# Shaping a minibinder against a winged helix-turn-helix protein

A tryptophan, with its broad ring and hydrogen-bonding nitrogen, sits on a helix at the heart of this site. It belongs to our target, a winged helix-turn-helix domain-containing protein from Pseudomonadota. Structures and binding effects here are computed, not measured, and may be mistaken.

Target: MLPSYQDLMKPVLEAAKNEEVKLSNVVDLLAERFNLSEDERTELLPSGRQAAFTNRVGWAKTYLTKAGLLDSTRRGHFVITELGQDALISGEEINNQYLKHFDDFNAFTKQKNGDSSKVEETTLQRQTKFCARPTNKSTMN

Starting 77-residue minibinder: SFDEADDDALIAFIDFKEAVEKGQKAKIASTANKVADKLERLAEEAKKSGDDYEEDEMTVQRFLSDFDELLAIIAAQ

Predicted complex (target, then binder):
């Protein structure tokens, strides 16, 4: 049975702990680490758009990044942060409940300015953090 | 930018997922419409990606896959 995206959070974090990694390479690495059969590796979600395992690794990466445990260095690439290293060292189970301890994770779902209350401190921290992504070689304009 | 559209899509998607999981029928329609709007913008930004297109398309397909899944759950109720 395929792991859930929450089961994949710690493995994804570990994959990025020593160097910048690319998401597609992490999918391949974890498929090998979990000993996925070819059928499991290629099993599509019901929509037929994306393999289930690929989708779940992507969600694990996304949630870890919003919690501040990973840093998006450039498109599709990421590396562990100091908070991510601390999480691995802590021995804690890394899942959505664990991620709720981080203000950045809670911030991206709710709109509240200036309040130090962790429950209500959301969008300001997100805007500050993500608006400062300077490596844009891009070019989207 | 793609990164801004990605953040906006994620916020809308989490609101939609919560509405579906909690059975909040009034919020399901409004949050679904917001997700569709944000994913349209995200897909537009992905077309501008050049060398980053494969990674951006993975992100777009991730949202679309889970959106289709949640819509199918609603339709079965």
């Amino acid at each position: 049975m395929l792991p859930s995206y929450q089961d994949l959070m710690k493995p994804v974090l570990e994959a990025a702990k020593n160097e910048e990694v690319k998401l597609s390479n992490v999918v391949d690495l974890l498929a090998e680490r979990f000993n996925l059969s070819e059928d499991e590796r290629t099993e599509l979600l019901p929509s037929g758009r994306q393999a289930a395992f690929t989708n779940r690794v992507g969600w694990a990466k996304t949630y870890l990044t919003k919690a501040g445990l990973l840093d998006s260095t450039r498109r599709g690439h990421f590396v562990i942060t100091e908070l991510g290293q601390d999480a691995l060292i802590s021995g804690e189970e890394i899942n959505n409940q664990y991620l709720k301890h981080f203000d950045d994770f809670n911030a991206f779902t709710k709109q509240k300015n200036g309040d130090s209350s962790k429950v209500e401190e959301t969008t300001l921290q997100r805007q500050t953090k993500f608006c400062a992504r300077p490596t844009n070689k891009s070019t989207m304009n | 930018s793609f990164d801004e559209a990605d953040d906006d899509a994620l916020i809308a998607f989490i609101d939609f997922k919560e509405a579906v999981e909690k059975g909040q029928k009034a919020k399901i329609a409004s949050t679904a419409n917001k997700v569709a709007d944000k994913l349209e913008r995200l897909a537009e930004e992905a077309k501008k990606s050049g060398d980053d297109y494969e990674e951006d398309e993975m992100t777009v397909q991730r949202f679309l896959s889970d959106f289709d899944e949640l819509l199918a759950i609603i339709a079965a109720q």

Binder helices 1 and 3 meet around that tryptophan, the target's Trp59. Each candidate is compared with the current lead, initially the starting design.

## 1. L10I

Problem: Binder Leu10, on helix 1, packs against the target's Trp59, Thr62, Lys66 and Phe108. What does its isomer do?

Solution: Predicted binding is far weaker. The pose shifts and Ile10 loses Trp59, probably because branching near the backbone gives a poorer fit.

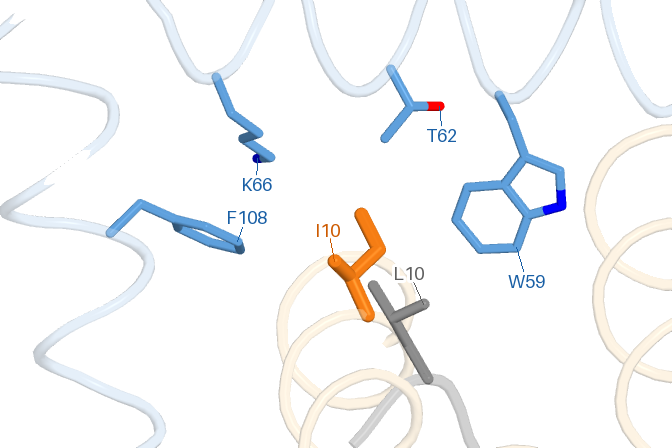
L10I beside target Trp59, Thr62, Lys66 and Phe108, with the old side chain gray, the new orange and target residues blue. Throughout, dashed lines are the polar contacts of just the one model drawn; the description keeps to bonds found in a majority of the models.

## 2. R62Y

Problem: Binder Arg62, on helix 3, lies against target Asn55, Gly58 and Trp59, near the like-charged Lys61. How does tyrosine fare?

Solution: It underperforms badly in silico. No reliable complex emerges, suggesting that arginine's long, flexible shape matters more than the nearby repulsion.

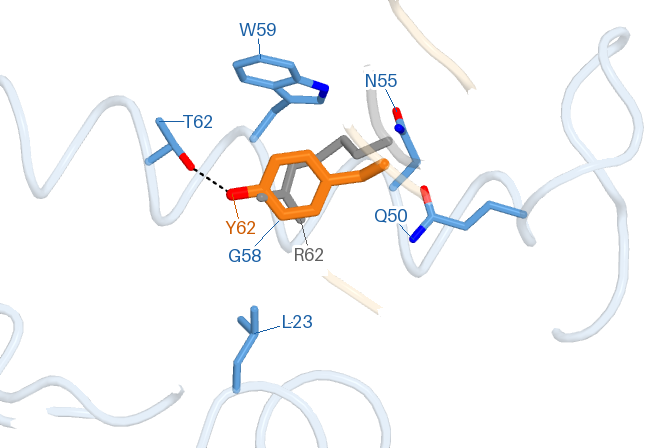
R62Y near target Asn55, Gly58 and Trp59.

## 3. S65W+D68Q

Problem: On binder helix 3, Ser65 grazes the target's Leu45–Gln50 loop, while Asp68 touches Ser47 and pairs with Arg49 there. What follows from adding bulk and removing charge?

Solution: This is expected to be a much weaker binder. Its placement is uncertain; crowding, the missing charge or both could be responsible.

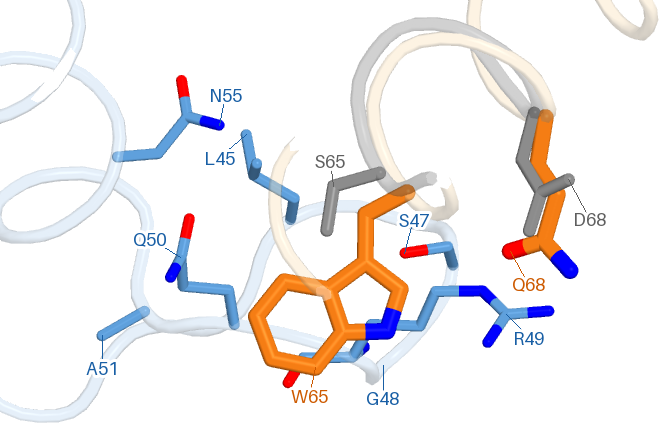
S65W+D68Q overlaid on the earlier pose, near target Leu45, Ser47 and Arg49.

## 4. D7N

Problem: Asp7, on binder helix 1, forms a salt bridge with target Lys66. Does the charge matter?

Solution: Predicted binding is about the same, and the lead stays. Asn7 hydrogen-bonds to Lys66 in a shifted pose, so a neutral polar partner seems sufficient.

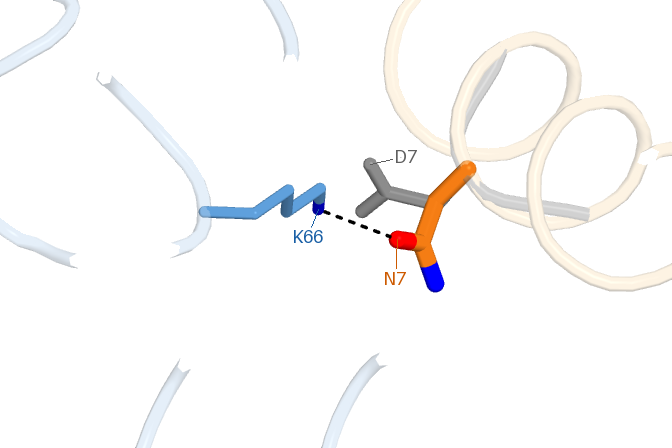
D7N beside target Lys66, with the old binder overlaid on the new pose.

## 5. E55R+L64I

Problem: On binder helix 3, Glu55 touches target Lys22 and Gly76, and Leu64 rests on target Arg49. What do a charge reversal and an isomer bring?

Solution: The candidate underperforms heavily in silico. It finds no dependable pose. Arginine may be repelled by this basic region, but the substitutions cannot be separated.

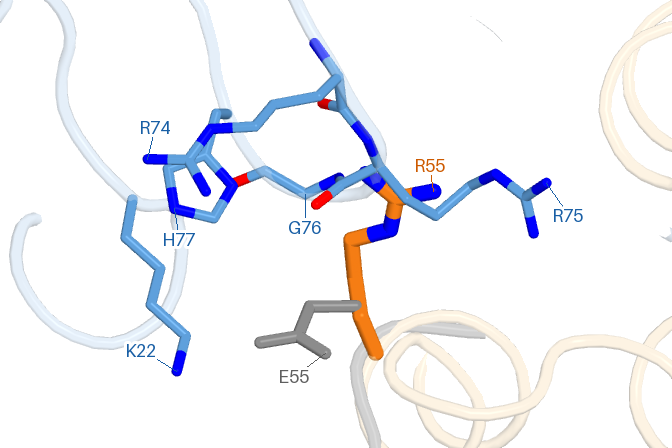
E55R overlaid on the earlier pose, near target Lys22, Arg75 and Gly76.

## 6. S65N

Problem: Binder Ser65 only brushes the target's loop. What does a slightly larger amide do?

Solution: It performs about equally in silico and is not kept. Asn65 packs against target Leu45 and Arg49 and hydrogen-bonds to Ser47, but binder Asp68 leaves Ser47, perhaps cancelling the gain.

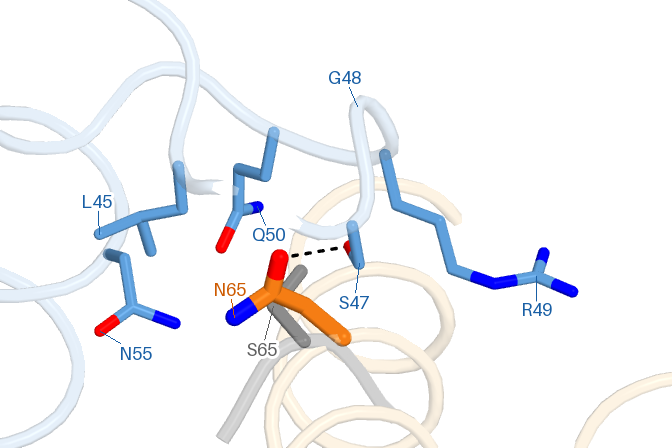
S65N beside target Leu45, Ser47 and Arg49.

## 7. V35A+R62N

Problem: Val35, on binder helix 2, has no lasting target contact, whereas Arg62 lines target Asn55, Gly58 and Trp59. What if both shrink?

Solution: Predicted binding is much weaker. No convincing complex forms. Losing arginine's reach is a plausible cause, though Ala35 may contribute.

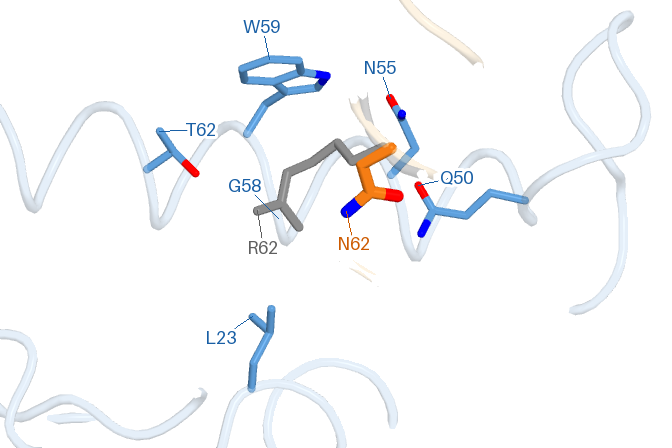
R62N overlaid on the earlier pose, near target Asn55, Gly58 and Trp59.

## 8. E45D+D68S

Problem: Glu45, on binder helix 2, makes no steady contact; binder Asp68 bridges to target Arg49. How does shortening both play out?

Solution: We expect a weaker binder. Asp45 gains a salt bridge to target Arg75, but binder Asp3 loses its own, and Ser68 hardly reaches Arg49. The net loss of a charge pair may outweigh new hydrogen bonds elsewhere.

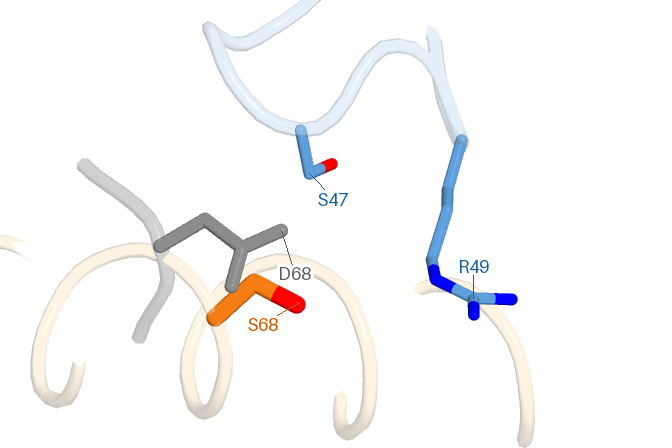
D68S beside target Ser47 and Arg49.

## 9. F13G+I14L

Problem: On binder helix 1, Phe13 packs against target Trp59, and Ile14 against target Phe108 and Thr109. What happens with glycine and leucine?

Solution: The pair underperforms in silico. Gly13 makes no stable contact, Leu14 keeps only Phe108, and binder Asp66 loses its hydrogen bonds to target Asn55 and Trp59. Thinner packing probably contributes, and glycine may loosen the helix.

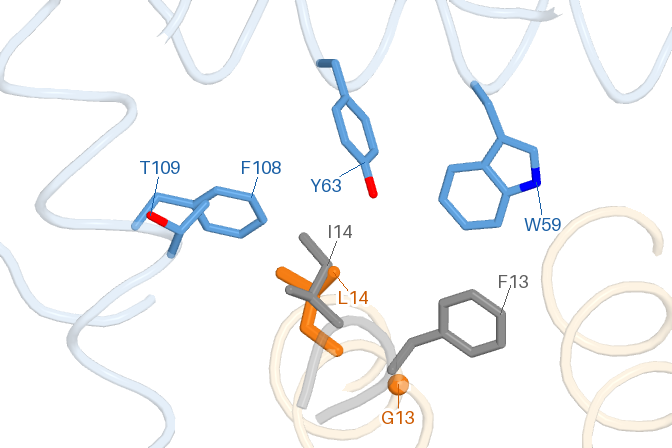
F13G+I14L near target Trp59, Phe108 and Thr109.

## 10. F13V+L64W

Problem: Binder Phe13 touches target Trp59, and binder Leu64 touches target Arg49. What if one shrinks while the other grows?

Solution: Predicted binding is far weaker. Val13 falls short of Trp59, while Trp64 still packs only on Arg49, apparently offering no compensation.

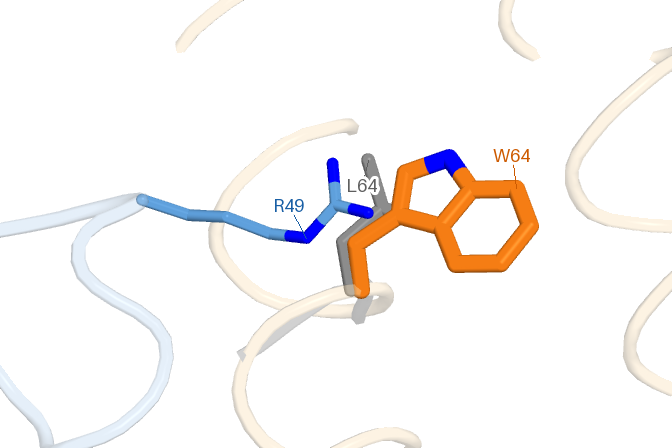
L64W beside target Arg49, with the old binder overlaid on the new pose.

## 11. F13V

Problem: What does replacing binder Phe13, the ring against target Trp59, with valine do alone?

Solution: This is expected to be a weaker binder, though less so than the preceding pair. Val13 again misses Trp59, suggesting that the ring contact matters and that Trp64 carries a further cost.

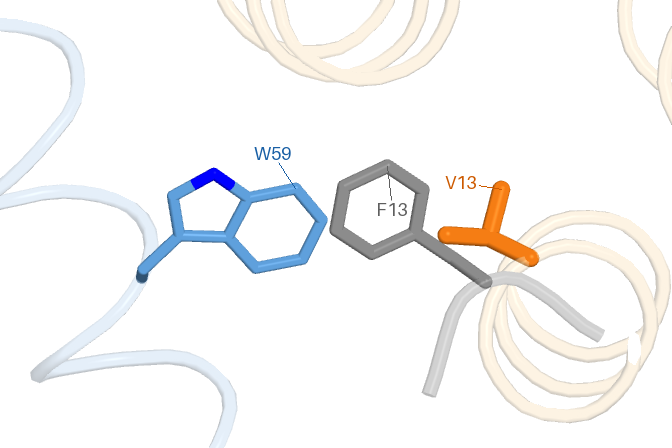
F13V beside target Trp59.

## 12. R62F+S65Y

Problem: Binder Arg62 lies along the target's Trp59 helix, and binder Ser65 skims the neighboring loop. How do two aromatic rings fare?

Solution: They underperform severely in silico. The pose is unresolved, as in every candidate replacing Arg62, although Tyr65 could also crowd the loop.

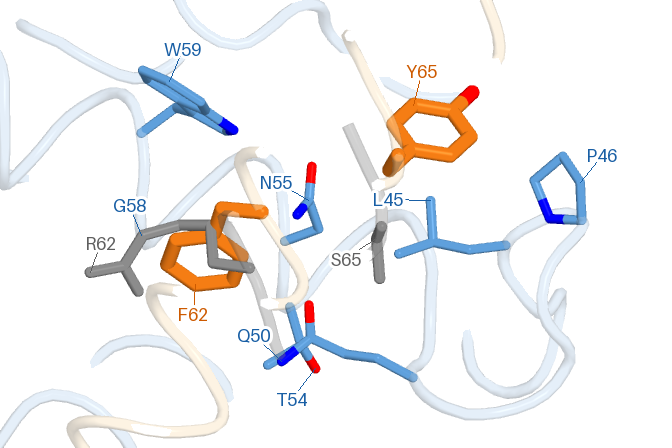
R62F+S65Y near target Leu45, Gln50, Asn55 and Trp59.

## 13. S65Q

Problem: Binder Ser65 sits lightly against the target's loop. What about glutamine, one carbon longer than asparagine?

Solution: Predicted binding is weaker. Yet Gln65 packs on target Leu45 and Arg49 and hydrogen-bonds to Ser47 and the Arg49 backbone. These contacts do not explain the decline; the accompanying pose shift might.

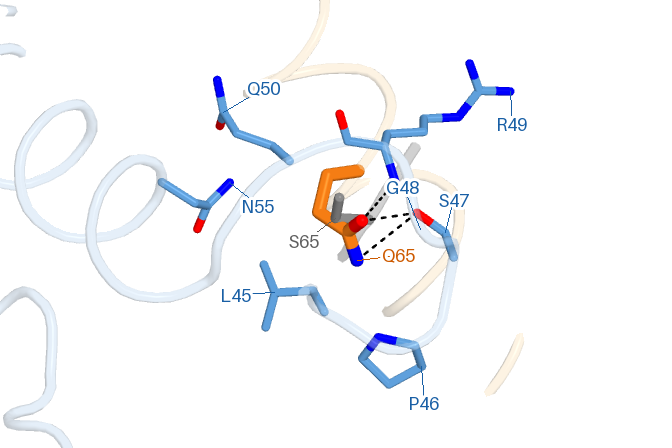
S65Q beside target Leu45, Ser47 and Arg49.

## 14. I11L+I14M

Problem: On binder helix 1, Ile11 lacks a steady partner and Ile14 touches target Phe108 and Thr109. What do leucine and methionine change?

Solution: The candidate strongly outperforms in silico and becomes the current lead. In a shifted pose, Leu11 reaches target Phe108 and Lys112, Met14 spans target Tyr63 and Phe108, and binder Asp37 pairs with target Arg126. More flexible hydrophobic side chains probably fit the aromatic patch better, but neither earns individual credit.

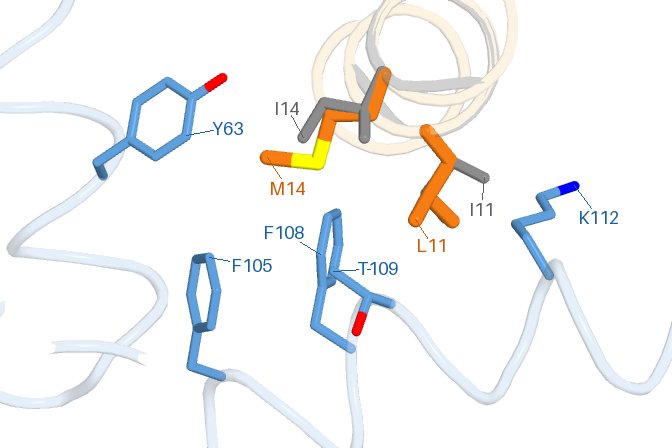
I11L+I14M near target Tyr63, Phe108 and Lys112, with the old binder overlaid on the new pose.

## 15. L11E+K17R

Problem: On binder helix 1, Leu11 packs on target Phe108 and Lys112, while Lys17 grazes target Tyr5 and Tyr63. What do glutamate and arginine bring?

Solution: Expect a weaker binder. Arg17 hydrogen-bonds to Tyr63, but binder Met14 leaves that ring and Glu11 holds no steady contact. Lost hydrophobic packing may outweigh the polar gains.

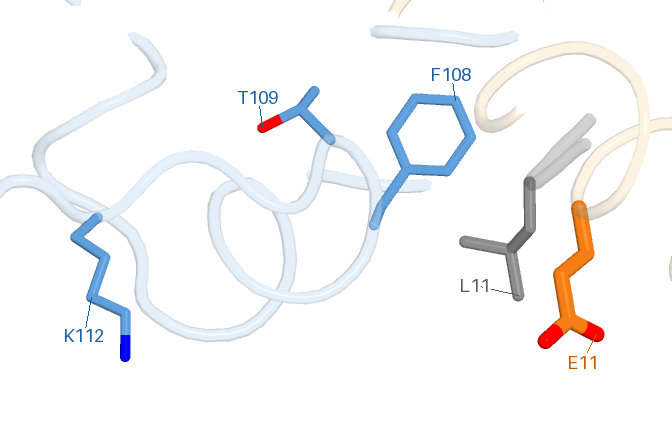
L11E near target Phe108, Thr109 and Lys112.

## 16. D66S

Problem: Asp66, on binder helix 3, hydrogen-bonds to target Asn55 and Trp59 and packs against the latter. How does serine compare?

Solution: Predicted binding is stronger, and D66S joins the current lead. Ser66 preserves those contacts, although the pose shifts and the bridge to target Arg126 disappears. A small hydroxyl may supply the same bonds without the cost of burying a charge.

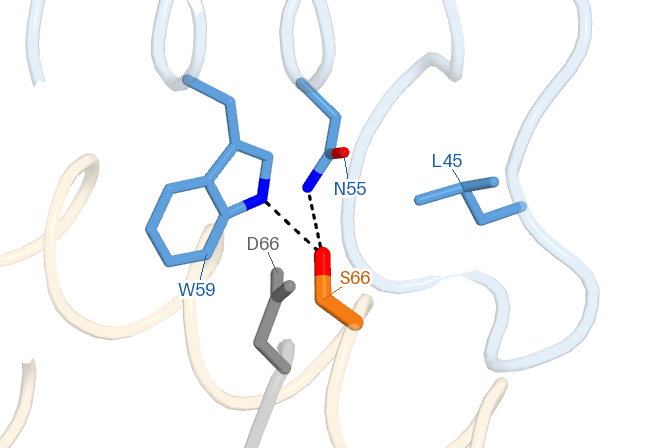
D66S beside target Leu45, Asn55 and Trp59.

## 17. K17M+S66N

Problem: Binder Lys17 now hydrogen-bonds to target Tyr5, and binder Ser66 to target Asn55 and Trp59. What follows with methionine and asparagine?

Solution: The pair underperforms markedly in silico. Asn66 keeps serine's contacts, but Met17 loses Tyr5, and binder Asp7 and Leu11 slip off target Phe108. Either the missing bond or extra bulk at 66 could displace helix 1.

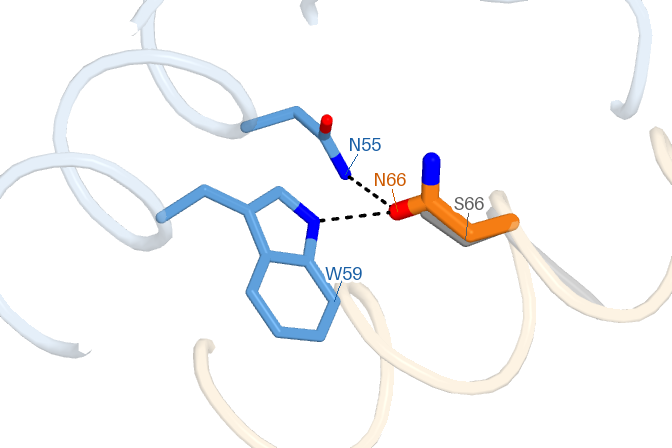
S66N beside target Asn55 and Trp59, with the old binder overlaid on the new pose.

## 18. L10F

Problem: Binder Leu10 nestles among target Trp59, Thr62, Lys66 and Phe108. What does an aromatic ring do here?

Solution: This is expected to be a far weaker binder. Phe10 adds target Tyr63, but binder Met14 loses target Phe108, and binder Asp52 its bridge to target Arg75. The ring probably pushes the binder out of position; with the isoleucine result, this suggests a pocket shaped for leucine.

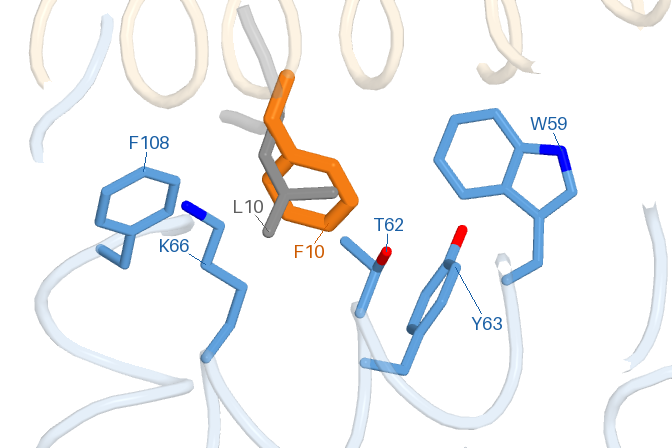
L10F among target Trp59, Thr62, Tyr63, Lys66 and Phe108.

## 19. K38F

Problem: Lys38, on binder helix 2, has no persistent target contact. What does phenylalanine do?

Solution: Predicted binding is essentially unchanged, and the lead stays. Phe38 finds no steady partner either, so this position seems to lie outside the interface.

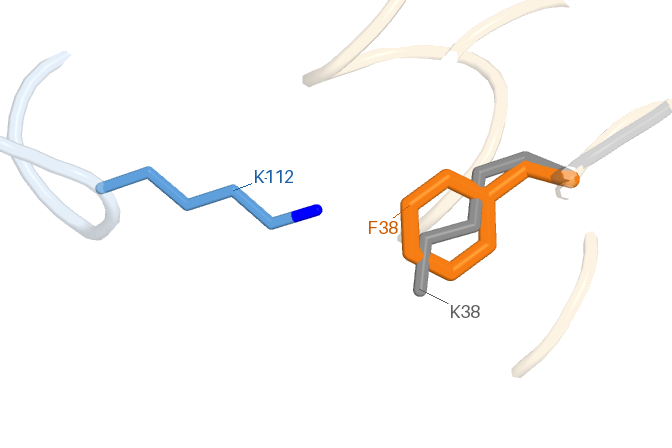
K38F near target Lys112, with the old binder overlaid on the new pose.

## What this target wants

The best design carries I11L+I14M+D66S. It has a confidently modelled interface and is expected to be a far stronger binder than the start.

Final sequence: SFDEADDDALLAFMDFKEAVEKGQKAKIASTANKVADKLERLAEEAKKSGDDYEEDEMTVQRFLSSFDELLAIIAAQ

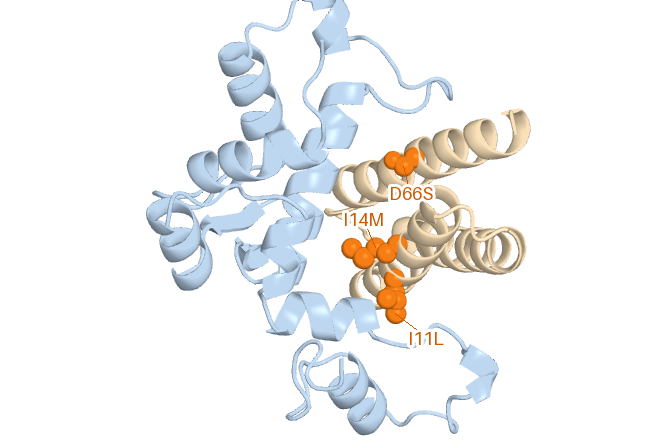
The final complex, with the target pale blue, the binder pale orange and the substituted side chains as orange spheres.

On binder helix 1, the predictions favor a fitted hydrophobic face: Leu10 between target Trp59 and Phe108, Phe13 against Trp59, and Leu11 with Met14 over the patch around Phe108. A neutral amide can replace Asp7 opposite target Lys66.

On binder helix 3, they favor long, flexible Arg62, small polar residues at 65 and neutral Ser66 bonding to target Asn55 and Trp59. The final model also pairs binder Asp3, Asp52 and Asp56 with target Arg75, and binder Asp68 with target Arg49, though these acids are never tested singly.

The predictions argue against reshaping Leu10, shrinking Phe13, replacing Arg62 or adding much bulk at 64 or 65. Additional contacts appear to help only when the rest of the interface stays well seated.